The nanobody covers a largely hydrophobic helical surface and the neighbouring strands of its target, an archaeal transcription factor zinc-finger domain-containing protein.

Target sequence: MTTKSLTPEEFEEFLRIGRHVVESEHKQMPRVCPHCGGKMIFKLQSLVKEPEPGDVLVYECDTCGEKVERFFAFPEEYARYFKRSQEEQH

Starting nanobody: DVQLQASGGGSVQAGGSLRLSCVASQNILRFFYMGWYRQVPGSQRERVALILSEYVSYAGSVEGRFTISRDNAKNSIYLQMNNLKPEDSAVYYCRAEGSGDYWGQGTQVTVSS

Co-folded model of the target and the binder:
Amino acid sequence: MTTKSLTPEEFEEFLRIGRHVVESEHKQMPRVCPHCGGKMIFKLQSLVKEPEPGDVLVYECDTCGEKVERFFAFPEEYARYFKRSQEEQH
Amino acid sequence: DVQLQASGGGSVQAGGSLRLSCVASQNILRFFYMGWYRQVPGSQRERVALILSEYVSYAGSVEGRFTISRDNAKNSIYLQMNNLKPEDSAVYYCRAEGSGDYWGQGTQVTVSS
């Protein structure tokens, strides 16, 4: 895995933007199971880069096991950190 | 509940190396970011090294000497500390932020001149 170094100031901006994006994604996920009314529990967040940068979020009902999976494309301000432009790491 | 266990501290002579480990009780892909902080008595915890996806950031005082890395299969992050100096002596803490803010118990690093 190849890492890319950011200055402390650049990384703070990266965190600021990313935190808002991630918070917005979670706010759009159900908290009450649409099937049985049980509690939806956050299970997984996977960053994907293709075909466009974004997060896949998975929530699962702790009662009936119903899963809700959604893709959230990153806004351009955040997406630019994850676009293929030079050497790619997995 | 999330548990973070930091280890790998110890005493070394100046110029020596140590590798810190932090094992999470949950899949670390769940966290927005992770990192290492350090604290000497009477001071605030200071940021040492952070990692988010493929991006890393270092405090200027450790850049070129310290390397943060991540092993998703072991639910761990590491801090390789080379060319240690007496001013690197501190308690080092692992942190993870995401759906909550979590800190490990810390591991003491002591560097003798």

All structures and binding outcomes here are computed predictions, not assay measurements. Numbering is sequential along each chain rather than following an antibody scheme. Every replacement is in the binder, and each mutant is made from and compared with the running best, initially the starting design.

Should we worry about tryptophan in place of Phe32 with asparagine in place of Ser53? In CDR1, Phe32 rests on the target's Leu15, Gly18, Arg19 and Val22; in CDR2, Ser53 meets the target's Phe82. Yes, binding is predicted to worsen greatly. Trp32 retains only Val22, while Asn53 hydrogen-bonds to the target's Lys49, which loses its salt bridge with binder Glu54. Tryptophan may be too bulky, though either replacement could be responsible.

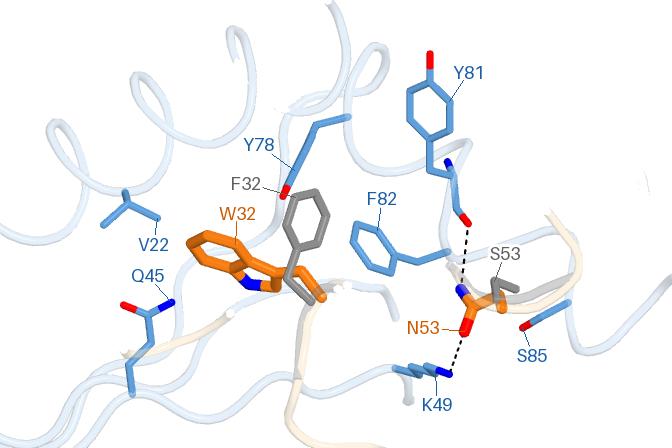
Tryptophan in place of Phe32 and asparagine in place of Ser53 near target Val22, Lys49 and Phe82, with the old binder overlaid on the new pose (old side chains gray, new orange, target blue). Only one of the repeated predictions is pictured each time, with dashes for its possible hydrogen bonds; the discussion ignores those that don't recur across predictions.

Does isoleucine in place of both Leu52 and Val56 make a stronger, weaker or unchanged binder? These CDR2 residues touch the target's Phe14 and its Thr3 to Leu6 stretch, respectively. Far weaker, by prediction. The mutant cannot be placed reliably on the target, so contacts offer no explanation.

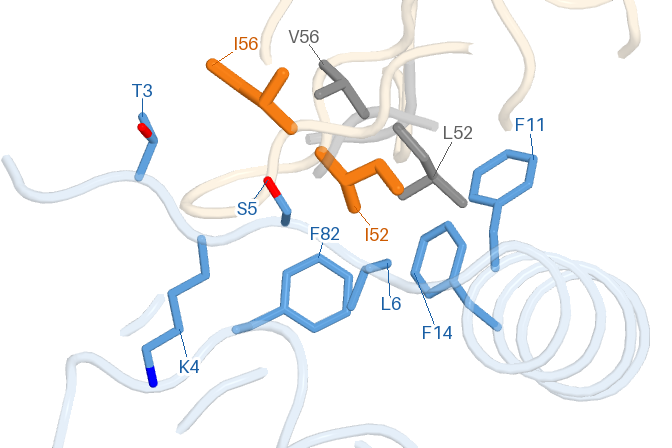
Isoleucine in place of Leu52 and Val56, with target Lys4, Leu6 and Phe14.

Is arginine alone in place of Leu52, against the target's Phe14, an improvement or a regression? A predicted improvement, and the new running best. Arg52 keeps Phe14, adds the target's Leu15 and hydrogen-bonds to its Tyr78. Arginine probably suits this spot because its long stem covers hydrophobic surface while its tip reaches a polar partner.

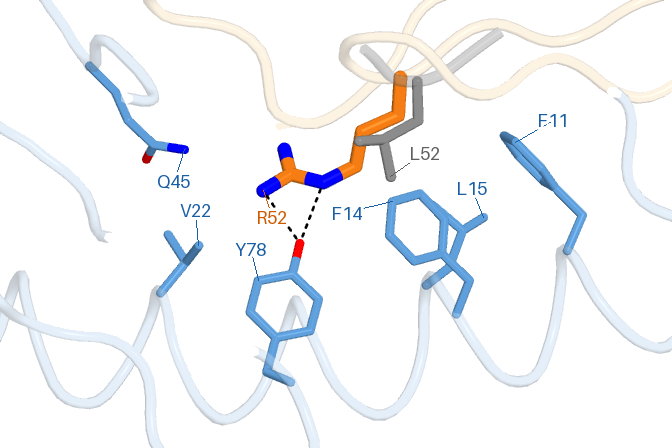
Arginine in place of Leu52, with target Phe14, Leu15 and Tyr78.

Which way does binding move with leucine in place of Ser53, which now only grazes the target's Leu47 and Phe82? Upward in the model, so this replacement is carried forward too. Leu53 settles against Phe82, and binder Leu29 gains a backbone hydrogen bond with the target's Gln45. A larger nonpolar side chain likely fills space that serine leaves open.

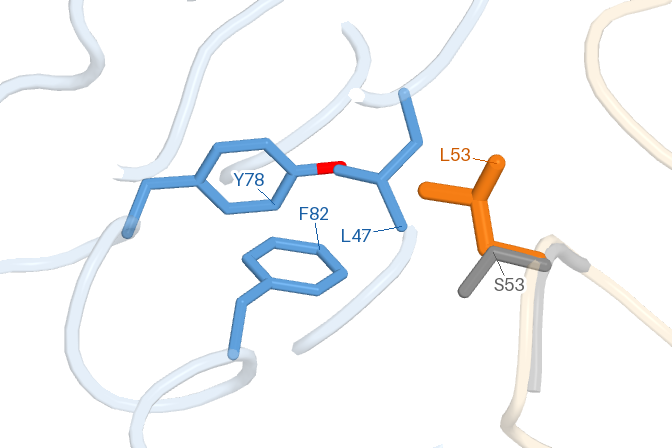
Leucine in place of Ser53, with target Leu47 and Phe82.

What does phenylalanine in place of Leu53, with valine in place of Tyr55, do to binding? Leu53 touches the target's Phe82; Tyr55, also in CDR2, contacts its Lys4, Leu6 and Phe14, and both touches and hydrogen-bonds to its Tyr81. The pair strengthens predicted binding and joins the running best. Phe53 spans the target's Gln45, Leu47 and Phe82, while Val55 nestles among its Leu6, Phe11, Phe14 and Phe82. Binder Arg52 gains a hydrogen bond to Gln45. Tighter hydrophobic packing is plausible, but neither replacement can claim the credit alone.

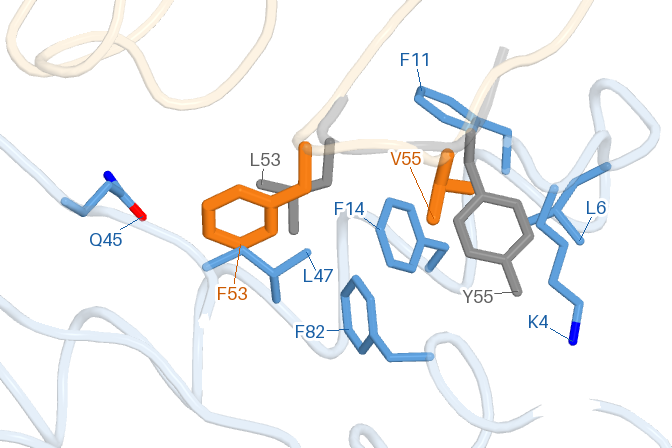
Phenylalanine in place of Leu53 and valine in place of Tyr55, with target Phe11, Phe14, Leu47 and Phe82.

Might glutamate in place of Leu29, the CDR1 residue backbone-bonded to the target's Gln45, wreck binding? No, predicted binding barely moves, and the running best stays. Glu29 preserves that bond and adds one to the target's Ser46, suggesting that the backbone contact matters more than hydrophobicity here.

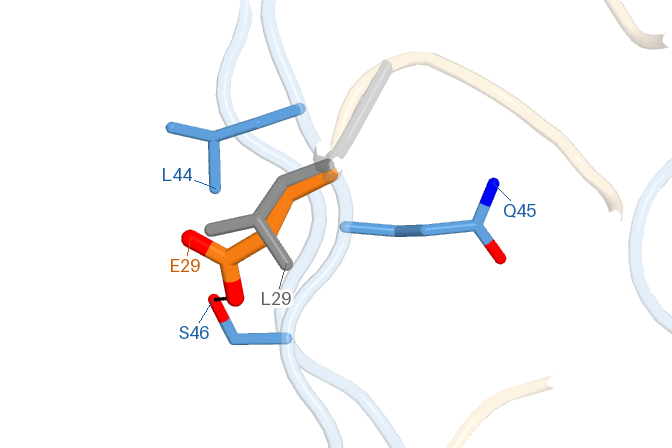
Glutamate in place of Leu29, with target Gln45 and Ser46.

Stronger, weaker or no change: where does histidine in place of Tyr33, a CDR1 neighbour of the target's Leu15, belong? No change is predicted, and it is not kept. His33 still touches Leu15, so a smaller ring apparently suffices.

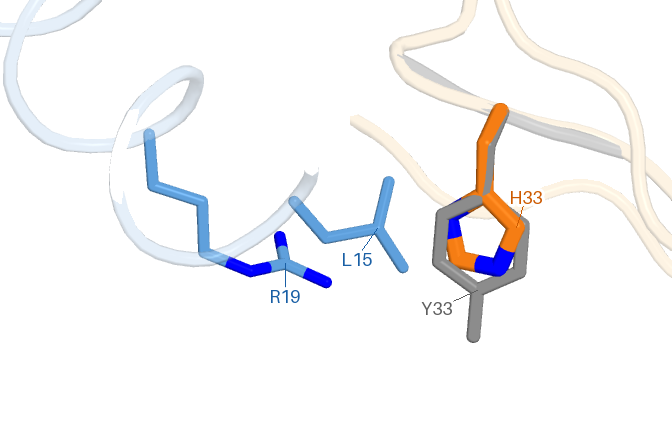
Histidine in place of Tyr33, with target Leu15 and Arg19.

Does isoleucine in place of Leu29, backbone partner of the target's Gln45, improve on the running best or fall behind? It is a large predicted regression. Ile29 touches the target's Leu44 but loses the bond to Gln45, as does binder Arg52. Unlike leucine and glutamate, isoleucine branches next to the backbone, which may disturb the loop's alignment.

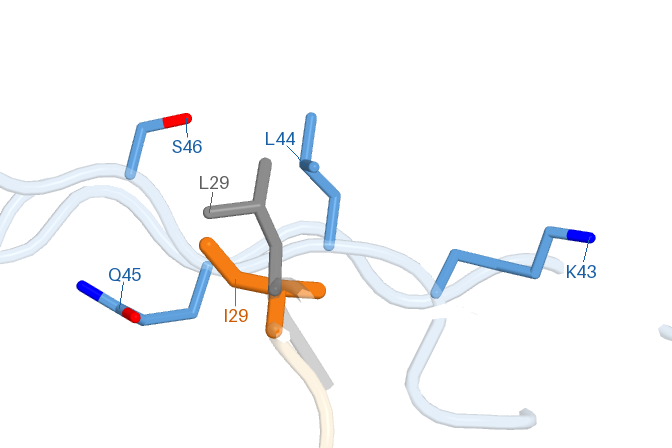
Isoleucine in place of Leu29, with target Leu44 and Gln45.

In which direction do histidine in place of Arg52 and serine in place of Phe53 take binding? Arg52 contacts the target's Phe14, Leu15, Gln45 and Tyr78; Phe53 covers its Gln45, Leu47 and Phe82. Steeply downward, the model says. His52 keeps only Phe14 and Tyr78, and Ser53 only Phe82. Both shorter side chains probably leave gaps.

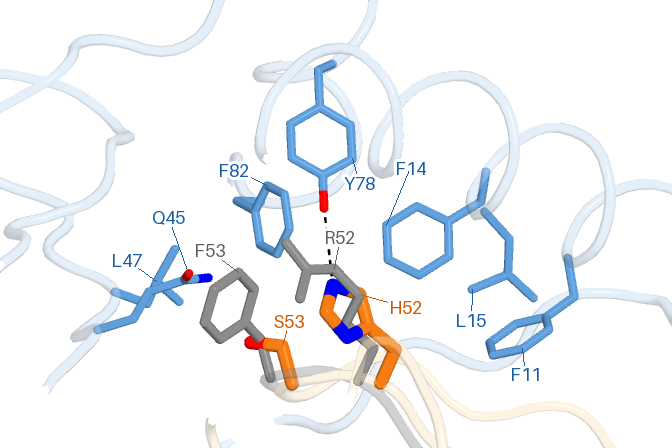
Histidine in place of Arg52 and serine in place of Phe53, with target Phe14, Tyr78 and Phe82.

What comes of tyrosine in place of Phe31 and proline in place of Tyr58? Phe31 in CDR1 brushes the target's Gln45, and Tyr58 in CDR2 skims its Ser5, Leu6 and Pro8. Predicted binding holds steady, and neither is kept. The contacts remain faint, consistent with peripheral positions.

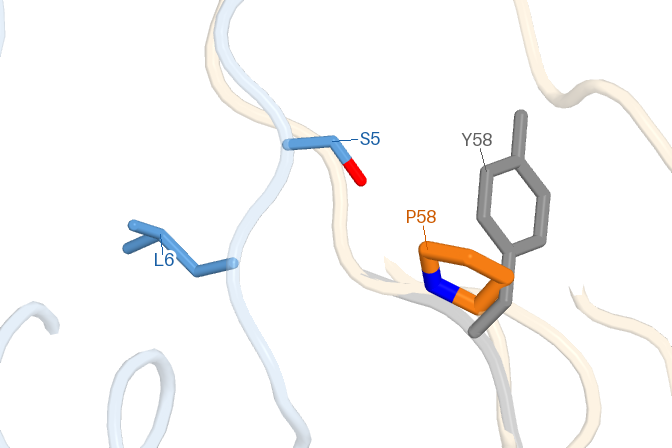
Proline in place of Tyr58, with target Ser5 and Leu6.

Is isoleucine alone in place of Val56 cause for concern? Valine touches the target's Ser5 and forms backbone hydrogen bonds with its Lys4 and Leu6. No, computed binding is about the same, and valine stays. Ile56 holds Leu6, although both it and binder Glu54 lose backbone bonds to Lys4. This tolerance points to Ile52 as the earlier double mutant's problem, though the background has since changed.

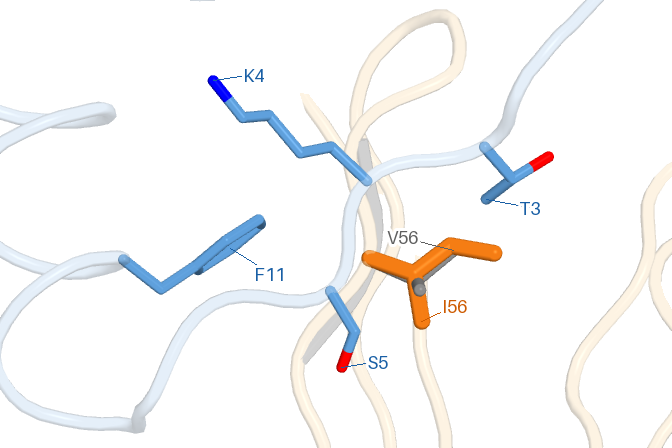
Isoleucine in place of Val56, with target Lys4 and Ser5.

Are threonine in place of Val56 and methionine in place of Ser57 stronger, weaker or level together? Val56 pairs with the target's first strand; Ser57 bonds to the target's Leu6 and Thr7 backbone and touches its Phe11. Level, by prediction, and not adopted. Thr56 preserves the pairing and adds a bond to the target's Lys4, while Met57 gives up serine's bonds and lies against the target's Pro8 and Phe11. Gains and losses may cancel.

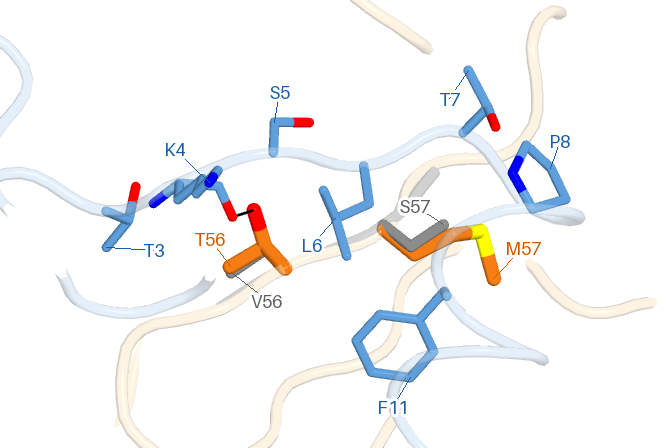
Threonine in place of Val56 and methionine in place of Ser57, with target Lys4, Pro8 and Phe11.

Is glycine in place of Arg30, with alanine in place of Val56, a step forward or back? Arg30 in CDR1 lightly touches target Phe42 to Gln45, and Val56 lies along target Lys4 to Leu6. A predicted step back. Ala56 keeps the backbone bonds but loses the target's Ser5, and Gly30 no longer reaches Gln45. Reduced packing or a floppier loop could be responsible.

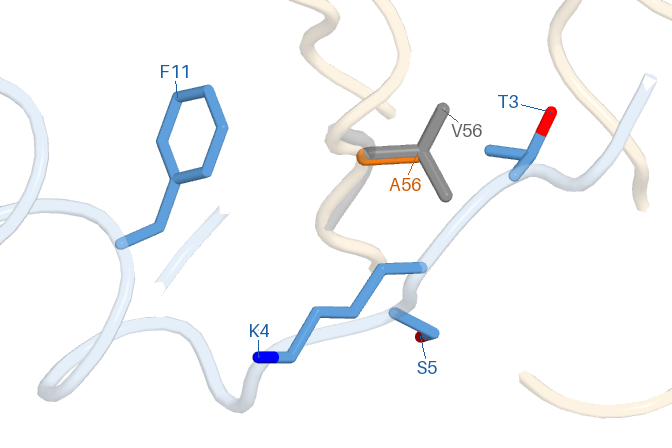
Alanine in place of Val56, with target Lys4 and Ser5.

Where does binding head with arginine in place of Phe32, which covers the target's Leu15, Gly18, Arg19 and Val22? Sharply downward in the prediction. That packing disappears, and Arg32 sits near the target's Arg19, likely repelling it. Binder Leu29 and Arg52 also lose their bonds to the target's Gln45.

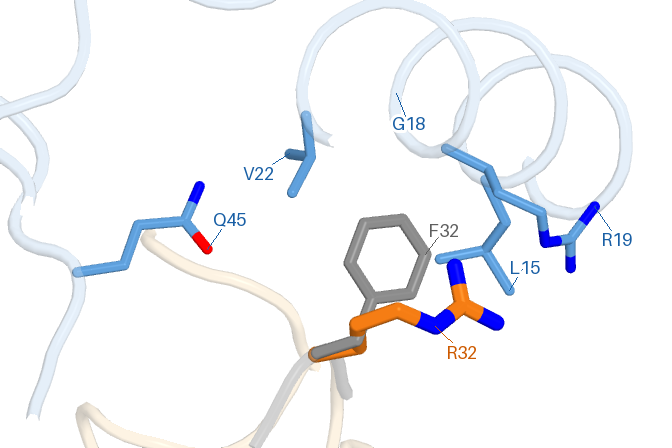
Arginine in place of Phe32, with target Leu15, Arg19 and Val22.

What does tryptophan in place of Tyr33, beside the target's Leu15, do? Nothing notable to predicted binding, so tyrosine stays. Trp33 keeps the same contact, and ring size again seems unimportant.

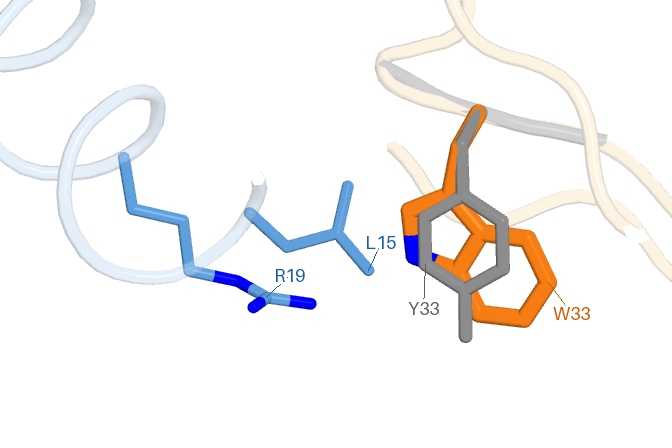
Tryptophan in place of Tyr33, with target Leu15 and Arg19.

Should we be wary of serine in place of Arg52, which links the target's Phe14, Leu15, Gln45 and Tyr78? Yes, binding is predicted to fall heavily. Ser52 retains only Phe14, and binder Leu29 loses its bond to Gln45. This single replacement supports the idea that arginine's reach matters.

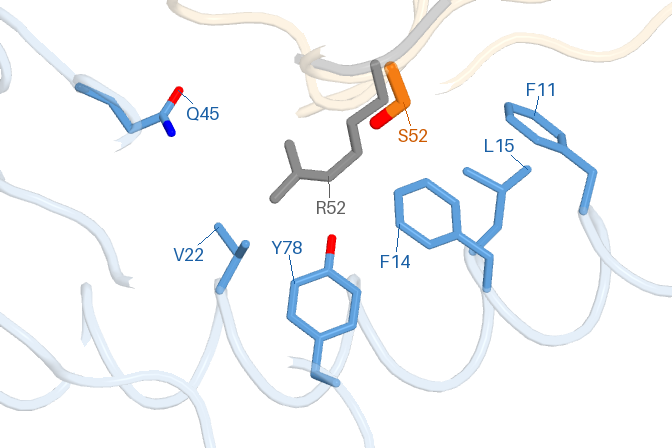
Serine in place of Arg52, with target Phe14, Gln45 and Tyr78.

How would you sort glutamine in place of Arg52 with serine in place of Phe53: stronger, weaker or unchanged? The originals together span the target's Phe14, Leu15, Gln45, Leu47, Tyr78 and Phe82. Much weaker, as modelled. Gln52 holds Phe14 and Tyr78, but Ser53 scarcely reaches Leu47 or Phe82. Keeping the Tyr78 bond apparently cannot offset the other losses.

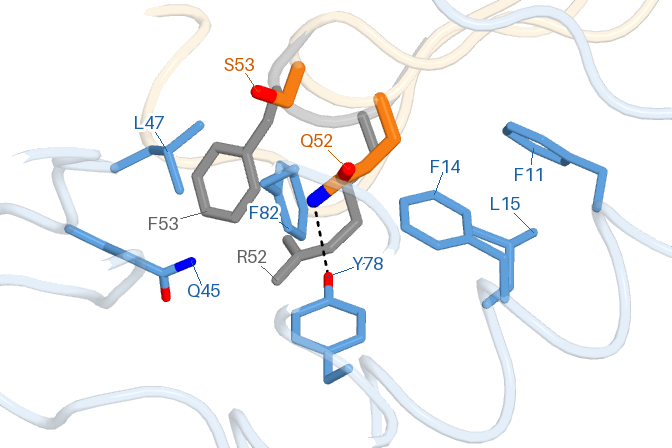
Glutamine in place of Arg52 and serine in place of Phe53, with target Leu47, Tyr78 and Phe82.

Is isoleucine in place of both Leu29 and Phe31 an improvement or a regression? Leu29 bonds to the target's Gln45, which Phe31 just brushes. A large predicted regression. Ile29 only grazes the target's Phe42, Ile31 has no stable contact, and binder Arg52 and Phe53 lose Gln45. Ile29 alone fares similarly, so it probably accounts for the drop.

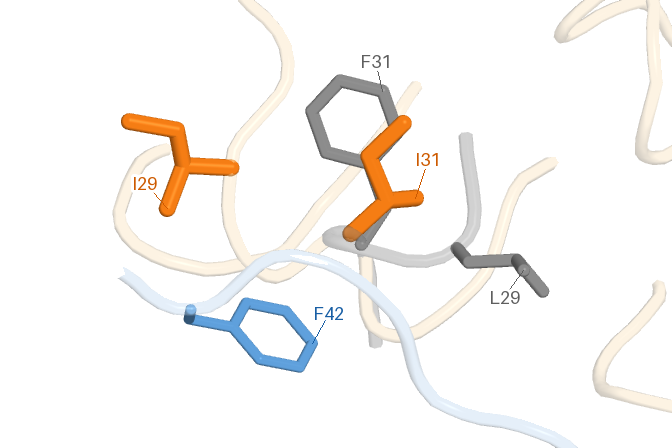
Isoleucine in place of Leu29 and Phe31 near target Phe42, with the old binder overlaid on the new pose.

The best design overall carries arginine in place of Leu52, phenylalanine in place of Ser53 and valine in place of Tyr55. It is predicted to bind far better than the start, with a confidently modelled interface.

Final nanobody: DVQLQASGGGSVQAGGSLRLSCVASQNILRFFYMGWYRQVPGSQRERVALIRFEVVSYAGSVEGRFTISRDNAKNSIYLQMNNLKPEDSAVYYCRAEGSGDYWGQGTQVTVSS

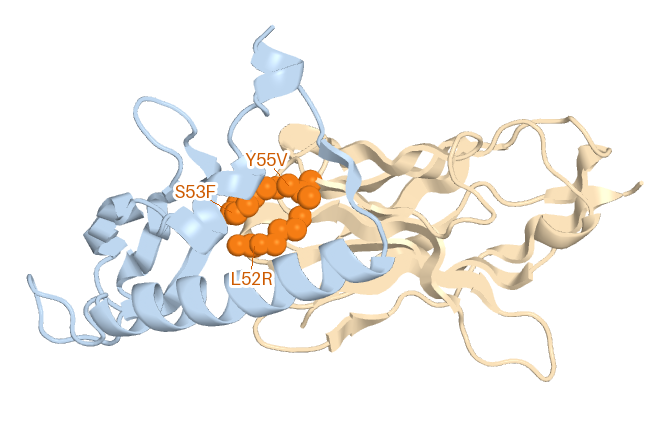
The final complex, target pale blue and binder pale orange, with side chains that differ from the start as orange spheres.

The predictions favor a binder centred on CDR2: arginine at 52 reaching the target's Gln45 and Tyr78, a large hydrophobic residue at 53 against its Phe82, and, alongside Phe53, valine at 55 in its aromatic cluster. They also favor Phe32 on the target's helix and backbone hydrogen bonds from binder positions 29 and 56. Salt bridges from binder Arg47, Glu54 and Glu97 to target Glu12, Lys49 and Arg19, respectively, complete the modelled interface, though those binder residues are never varied. Position 33 accepts several rings, and 31 and 58 tolerate tyrosine and proline. The predictions argue against isoleucine at 29, arginine at 32, shorter side chains at 52 and 53, and trimming 30 and 56 together.